# Nanobody side chains at the surface of an HxlR family regulator

The target was a bacterial HxlR family transcriptional regulator.

Target sequence: MKAKLKYFIEVKGEYYNCPIELTLSMISGKWKGIILWHLIGNDTLRFNELEKAIPSISQRMLTKELREMEKHGFIYRKVYPQVPPKVEYSLSDLGRSVIPIIKSLSEWGSNYAQNCGKIYIKE

Starting nanobody, numbered sequentially along the chain: QLQLVESGGGLVQAGGSMRLSCAASGSISLYILGWHRQAPGKQRELVAVIDIFLANLDDSVKGRFTISRDNTKNTVYLQMNSLKVEDTAVYYCARWRSSDPGRRYWGQGTQVTVSS

Here is the predicted structure of the unmutated complex.
């Protein structure tokens, strides 16, 4: 007889076996932590400002990441009623609540790099 | 208009310590802060940086200098220990955002002179 899970997690119609699976489904990948880092440091940013801040990301990938982050509730997309329209991205309260996790990832990565590589400061 | 004011510089003997302060007229809490230095005849170089998560130091000052910030006082500090004659320079504080690192706000600088 196979062992059954004692519980599973449902969020917005998606199912997860444990909390870390849920967390990773929402925040993992190369880009989400970097985007959050720029948004916490800048209050609001337009799409092209994010592109300039992250030159290694393609426009297609940035669009995809922002759509996912908005769907998860990490960011707001605001359209200001003017001509031409101004579109800005900013952190939600939920997005801000993830910042300690991103900070911990950064600290671990920095420590690893100091021990196993080099960190250069550059203007 | 934002102002950055460095203080704490002066003359110090080699092996000595000194703490520089940089007081901002506005909030620093979401900004990157850095200390740069310019020795006579040399280009300005970044020696310490502190962002919203981490602090990092140039190899030439690691283990001797420490950068820190106090967001409630809108002040960034550079603690300089084991000073060498080669650390003689004008030290500048700067503040910027990661999205536009070319738009930096600079202080007027403070002279640090290390005598042998």
């Amino acid at each position: 007889m196979k062992a059954k899970l004692k519980y599973f997690i449902e969020v917005k119609g998606e199912y997860y076996n444990c909390p870390i699976e849920l967390t990773l489904s929402m925040i993992s990948g190369k880009w989400k932590g970097i985007i959050l880092w720029h948004l916490i440091g800048n209050d609001t940013l337009r799409f092209n400002e994010l592109e300039k801040a992250i030159p290694s990301i393609s426009q297609r990938m940035l669009t995809k990441e922002l759509r996912e982050m908005e769907k998860h509730g990490f960011i707001y997309r605001k359209v200001y009623p003017q001509v031409p329209p101004k579109v800005e991205y900013s952190l939600s309260d939920l997005g801000r609540s993830v910042i300690p996790i991103i900070k911990s990832l950064s600290e671990w990565g920095s420590n690893y790099a100091q021990n196993c590589g080099k960190i250069y400061i550059k203007e | 208009q934002l102002q950055l004011v460095e203080s704490g510089g002066g003359l110090v003997q080699a092996g000595g310590s000194m703490r520089l302060s940089c007081a901002a007229s506005g909030s620093i809490s979401l900004y990157i802060l850095g200390w740069h230095r310019q020795a006579p005849g040399k280009q300005r170089e970044l020696v310490a940086v502190i962002d919203i998560f981490l602090a990092n130091l140039d190899d030439s000052v690691k283990g001797r200098f420490t950068i820190s910030r106090d967001n409630t006082k809108n002040t960034v500090y550079l603690q300089m220990n084991s000073l060498k004659v080669e650390d003689t320079a004008v030290y500048y504080c700067a503040r910027w955002r990661s999205s536009d690192p070319g738009r930096r706000y600079w202080g007027q600088g403070t002279q640090v002179t290390v005598s042998s």

All structures and binding effects described here are computed estimates, and it would take experiments to confirm them.

## CDR3 and CDR2 around target W37 and H38

Round 1 swapped S to V at position 99 in CDR3, a predicted win on binding over the starting sequence. S99 had hydrogen bonded to target N42 and rested against L45. Valine gave up the bond but reached target H38 and A53 as well as L45, suggesting that this partly greasy patch rewarded nonpolar coverage. V99 became part of the parent sequence, the best design so far, on which each new round was built.

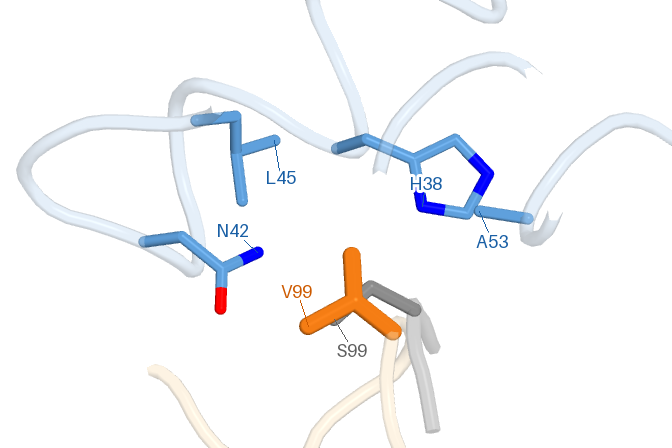
S to V at position 99, with the old side chain in gray, the new one in orange, and target H38, N42, L45 and A53 in blue. Each close-up shows one of several predicted models, with close polar atoms joined by dashes; the text goes by what most predictions agree on, which may be fewer bonds.

Round 2 swapped N to A at position 56 in CDR2, which made for a worse predicted binder. N56 had lain against target I119 and I121, which alanine hardly reached. Hydrogen bonds appeared elsewhere, including one from binder D51 to target W37, while binder I52 slipped off W37 and F53 off target I40. The lost packing probably outweighed the new bonds, and N56 stayed.

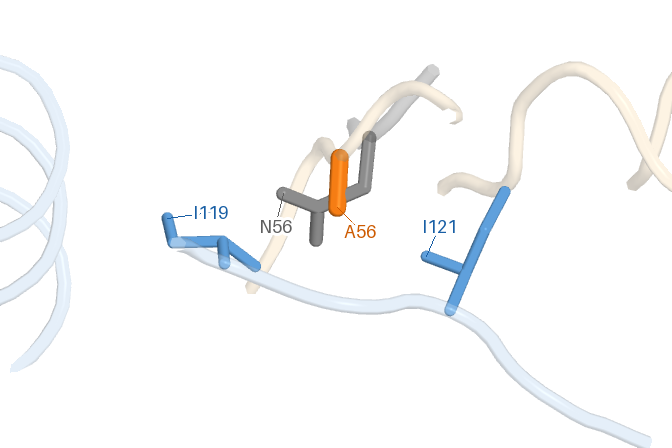
N to A at position 56, beside target I119 and I121.

Round 3, D to N at position 51 in CDR2, was a large loss for predicted binding. D51 had sat against target W37, but the variant could not be placed reliably on the target. The two side chains are nearly the same size, so charge or hydrogen bonding may have mattered, although the W37 contact alone did not explain such a drop.

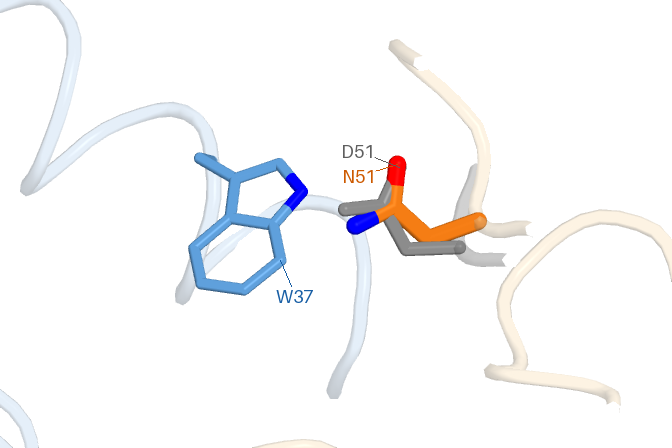
D to N at position 51, beside target W37.

Round 4 combined D to W at position 51, N to L at position 56 and V to R at position 99, and was predicted to lose heavily to the parent sequence. The original residues had covered target W37, the I119/I121 pair and the patch around L45, respectively. No dependable binding arrangement emerged, and the damage could not be assigned to any one swap.

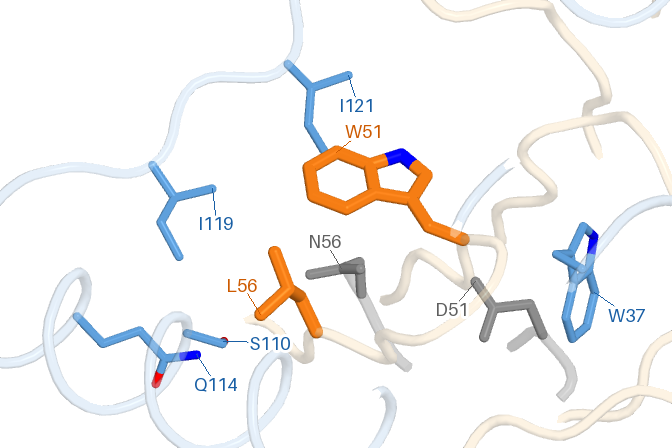
N to L at position 56 and D to W at position 51, with target W37, I119 and I121.

## CDR1 and the CDR2 flank

Round 5 paired L to N at position 30 in CDR1 with L to V at position 54 in CDR2, making for a better modelled binder. N30 stayed against target G41, and V54 against S106, E107 and S110. Elsewhere, binder S98 gained a hydrogen bond to target N42, while binder I32 left W37 and the backbone-mediated bonds to target G41 and E123 disappeared. This mixed exchange offered no clear cause, and both swaps were carried forward.

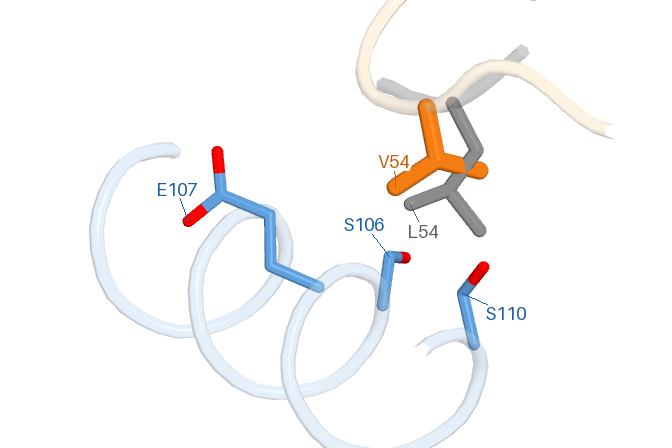
L to V at position 54, beside target S106, E107 and S110.

Round 6 took N to Y at position 30, V to A at position 49 and N to A at position 56, together a large computed loss. In the parent sequence, N30 had met target G41, V49 had covered I121, and N56 had touched I119 while hydrogen bonding to S110. The variant had no trustworthy placement. Trimming the CDR2 side chains plausibly uncovered the target isoleucines, though the tyrosine could also have contributed.

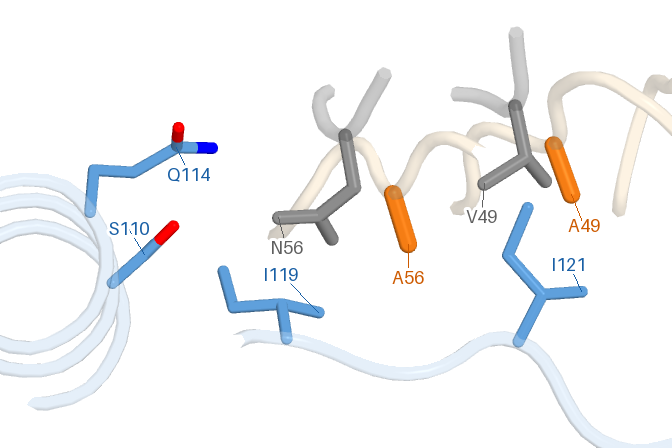
N to A at position 56 and V to A at position 49, with target S110, I119 and I121.

## CDR3 against target E123, H38 and N42

Round 7 swapped R to Y at position 104 in CDR3 and was expected to lose to the parent sequence on binding. R104 had formed a salt bridge with target E123. Tyrosine still lay against that glutamate, but a neutral ring cannot supply the opposite charge, which probably accounted for the decline. R104 was retained.

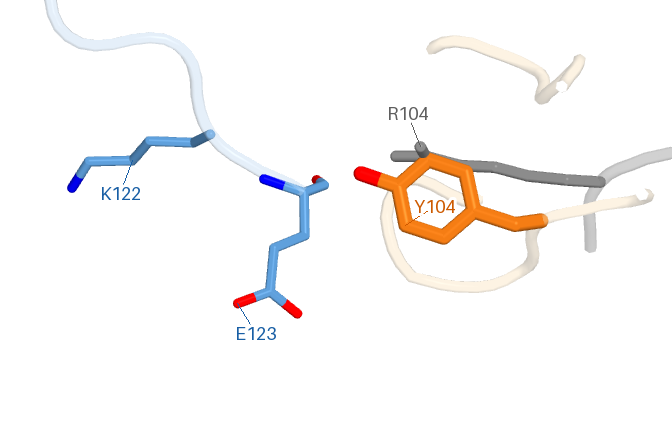
R to Y at position 104, beside target K122 and E123.

Round 8, S to R at position 98 in CDR3, made for a far worse predicted binder. S98 had tucked against target W37 and hydrogen bonded to H38 and N42. With arginine, no convincing complex was found. A site suited to a short hydroxyl side chain likely had no room for a long, charged one.

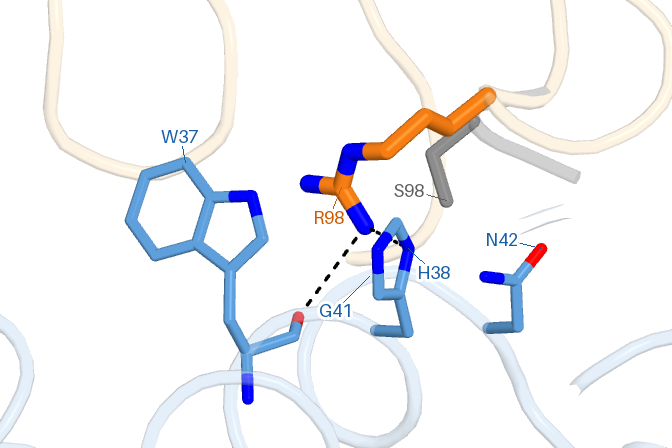
S to R at position 98, among target W37, H38, G41 and N42.

Round 9 combined N to Q at position 30, D to E at position 51 and S to R at position 98, a large loss for modelled binding. Each swap lengthened a side chain facing the target stretch from W37 to N42, and the variant's position became uncertain. R98 had been very costly on its own, so little could be learned about the other two.

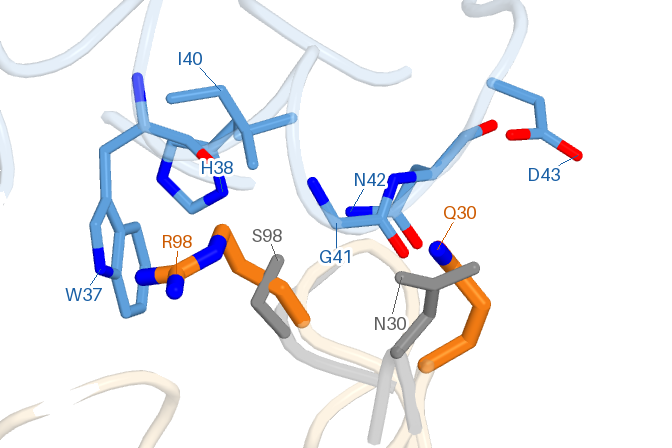
S to R at position 98 and N to Q at position 30, overlaid on the parent's pose near target W37, H38, G41 and N42.

## The rims near target I119 and N42

Round 10 swapped N to G at position 56 and L to F at position 57, both in CDR2, and was computed to lose by a wide margin. N56 had engaged target S110 and I119, whereas L57 had only grazed I119 and I121. The new contacts could not be established. Glycine removes the amide and loosens the backbone, a plausible cause that this pairing could not isolate.

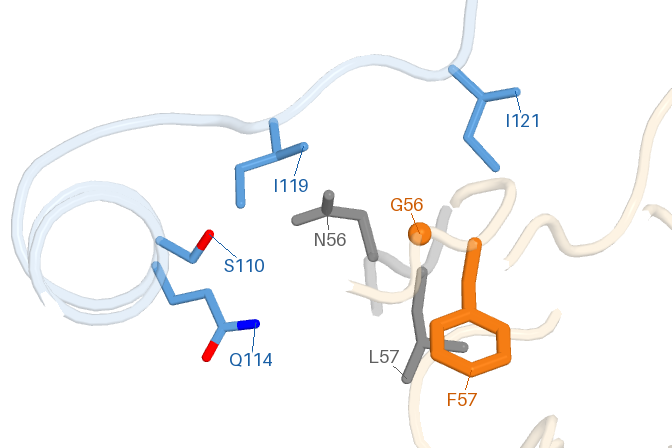
N to G at position 56 and L to F at position 57, with target S110, I119 and I121.

Round 11 paired L to F at position 57 with R to F at position 97 in CDR3, making for a much worse binder in the prediction. F57 remained at the fringe of target I119 and I121, much like leucine. F97 lost arginine's hydrogen bond to target N42 and merely brushed G41 and N42, which made it the likelier culprit. Neither swap was kept.

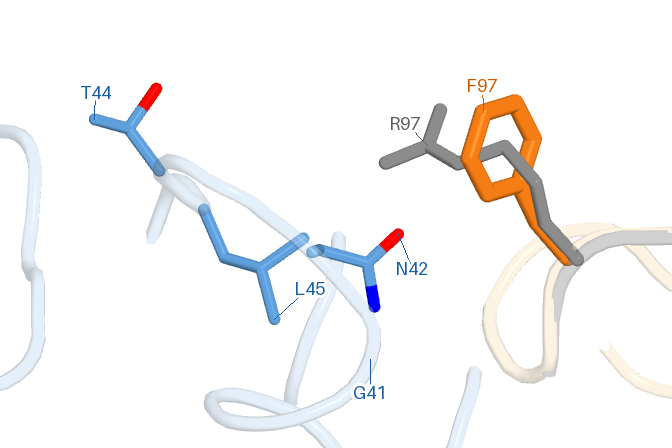
R to F at position 97, beside target G41, N42, T44 and L45.

## The helical face and its borders

Round 12, D to W at position 51 alone, was a large predicted loss. Aspartate had fitted alongside target W37, while tryptophan left the nanobody without a credible docking position. This swap would thus have sufficed to spoil round 4. Since the similarly sized asparagine had also fared badly, bulk could not be the whole story, and the short carboxylate itself seemed to be preferred.

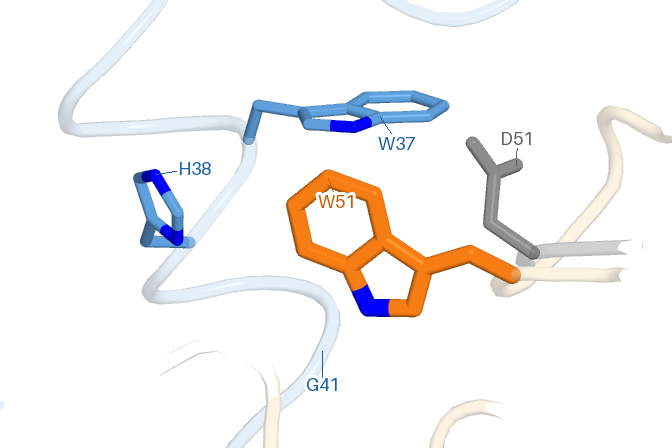
D to W at position 51, beside target W37, H38 and G41.

Round 13 swapped F to R at position 53 in CDR2 and was predicted to lose badly to the parent sequence. F53 had nestled among target W37, I40, I99, I102, K103 and S106, a largely hydrophobic site between helices. The arginine variant gave no reliable complex. Burying a positive charge there, next to a lysine, would presumably be expensive.

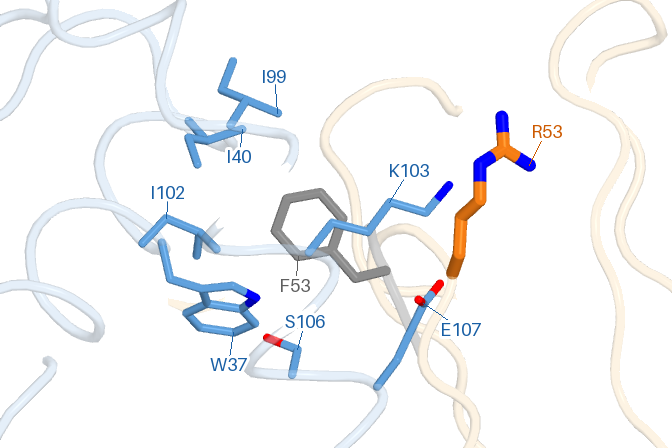
F to R at position 53, overlaid on the parent's pose among target W37, I40, I99, I102 and K103.

Round 14 combined N to G at position 30, I to L at position 52 and L to Y at position 57, and made for a better predicted binder. In CDR2, L52 kept isoleucine's contacts with target W37 and I40 and extended to G41, from which binder G30 had largely withdrawn. Y57 only skimmed target I119 and I121. Leucine's different branching may have fitted the helix better, but no swap was tested separately. All three entered the parent sequence.

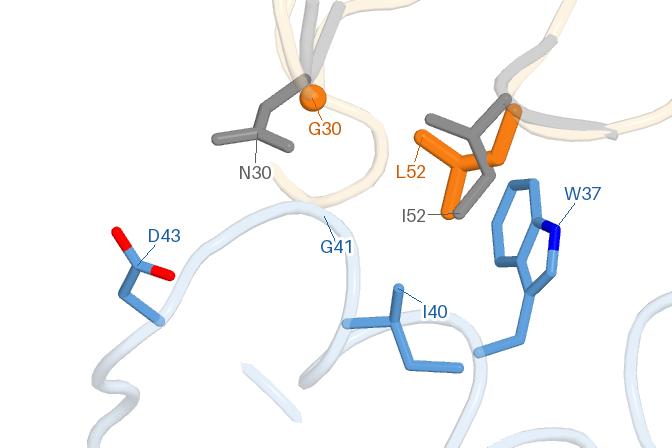
I to L at position 52 and N to G at position 30, with target W37, I40 and G41.

Round 15 took G to V at position 30 and D to Y at position 58 in CDR2, a large loss for computed binding. V30 restored contact with target G41, but Y58 scarcely met I121, where aspartate had rested. Binder L52 also came off target W37, although framework L46 regained a backbone hydrogen bond to E123. Either swap could have nudged CDR2 out of place, and both were dropped.

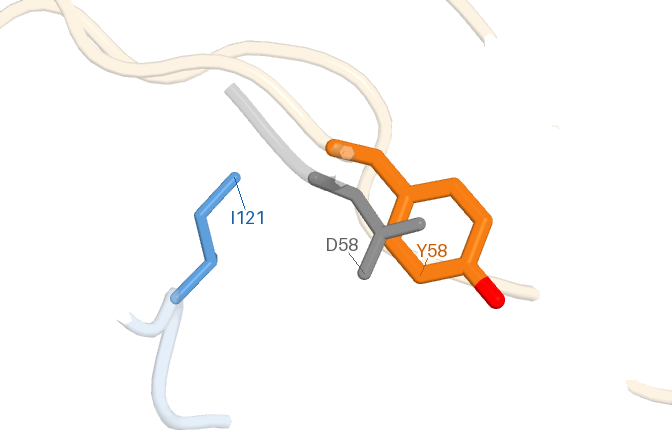
D to Y at position 58, beside target I121.

Round 16 swapped F to L at position 53 and V to N at position 54, and was expected to fall far behind the parent sequence. L53 held on to target W37 and K103 but no longer reached I40, I99 or I102. N54 traded valine's contacts with target E107 and S110 for a hydrogen bond to S106, and binder L52 lost W37 and G41. The new polar bonds, including one through the backbone to target K103, apparently could not make up for an underfilled hydrophobic site.

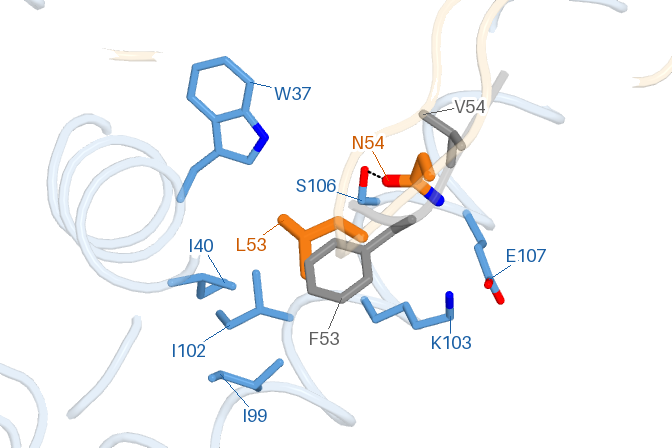
F to L at position 53 and V to N at position 54, with target W37, I99, I102, K103 and S106.

## Target N42 and its neighbours

Round 17, R to Y at position 97, made for a far worse modelled binder. Tyrosine leaned on target N42 without reproducing arginine's hydrogen bond, and binder S98 lost its own bond to N42 as well. Together with round 11, this suggested that an aromatic ring was a poor substitute in this polar network.

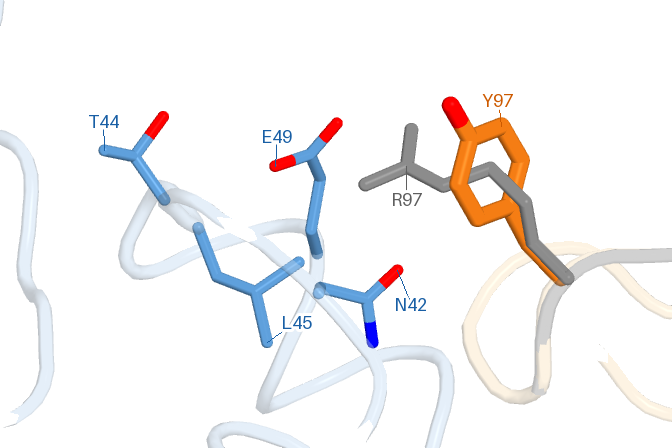
R to Y at position 97, beside target N42, T44, L45 and E49.

Round 18 paired V to A at position 49 with V to T at position 99, a large loss for predicted binding. V49 had covered target I121, and V99 had touched H38, N42, L45 and A53. The variant could not be positioned with any certainty. Both swaps removed nonpolar surface, one by shortening and the other by exchanging a methyl for a hydroxyl, so either might have been responsible.

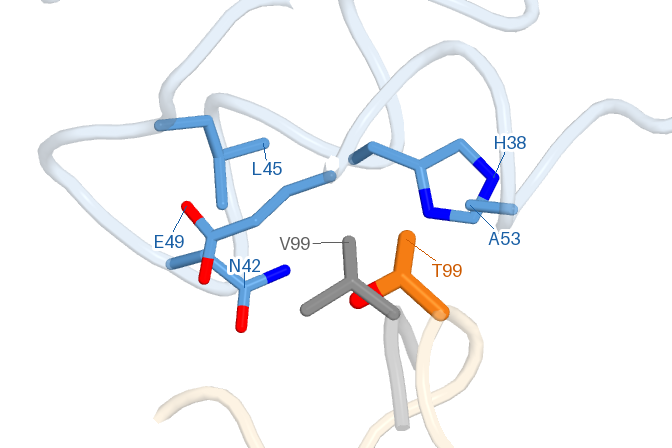
V to T at position 99, overlaid on the parent's pose near target H38, N42, L45 and A53.

Round 19 combined G to A at position 30, D to S at position 51 and L to R at position 52, and was computed to lose heavily to the parent sequence. G30 had been peripheral, but D51 and L52 had both lain against target W37, with L52 also covering I40 and G41. No settled arrangement emerged. Removing the carboxylate and putting a charge on a hydrophobic surface were both plausible causes.

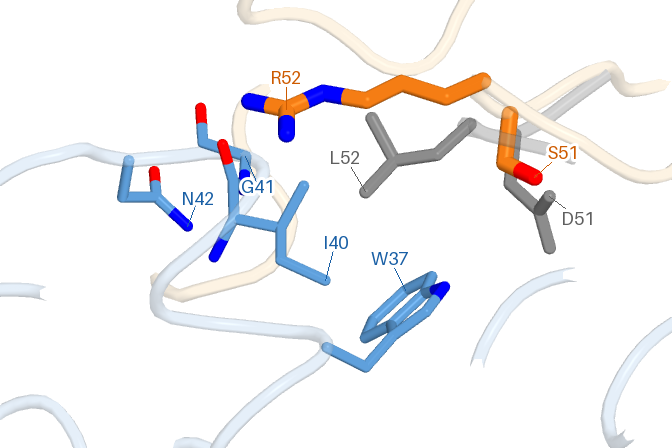
L to R at position 52 and D to S at position 51, overlaid on the parent's pose near target W37, I40 and G41.

## The interface as a whole

The best design was the parent sequence from round 14, carrying G30, L52, V54, Y57 and V99. It was predicted to bind far better than the start, with moderate confidence in its modelled interface.

Final sequence: QLQLVESGGGLVQAGGSMRLSCAASGSISGYILGWHRQAPGKQRELVAVIDLFVANYDDSVKGRFTISRDNTKNTVYLQMNSLKVEDTAVYYCARWRSVDPGRRYWGQGTQVTVSS

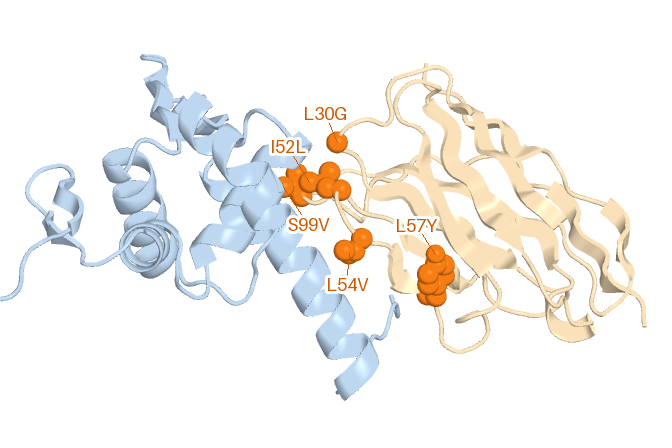
The whole final complex, with the target in pale blue, the binder in pale orange and the side chains that differ from the start as orange spheres.

The predictions favored a hydrophobic CDR2 core, with binder F53 filling the site lined by target W37, I40, I99 and I102, flanked by aliphatic L52 and V54 and accompanied by the short, acidic D51. In CDR3, they favored R97 and a small S98 hydrogen bonding around target N42 and H38, with nonpolar V99 over L45 and A53. Along the target's tail, binder L46, V49, N56 and D58 covered I119 and I121, while framework H36 and positively charged R104 engaged E123. Positions 30 and 57 made little contact and were never changed alone, so their preferences remained unclear.

The changes to avoid, on these predictions, were replacing D51, putting arginine at 53 or 98, exchanging the arginines at 97 or 104 for aromatic rings, and trimming the side chains that covered the target's isoleucines.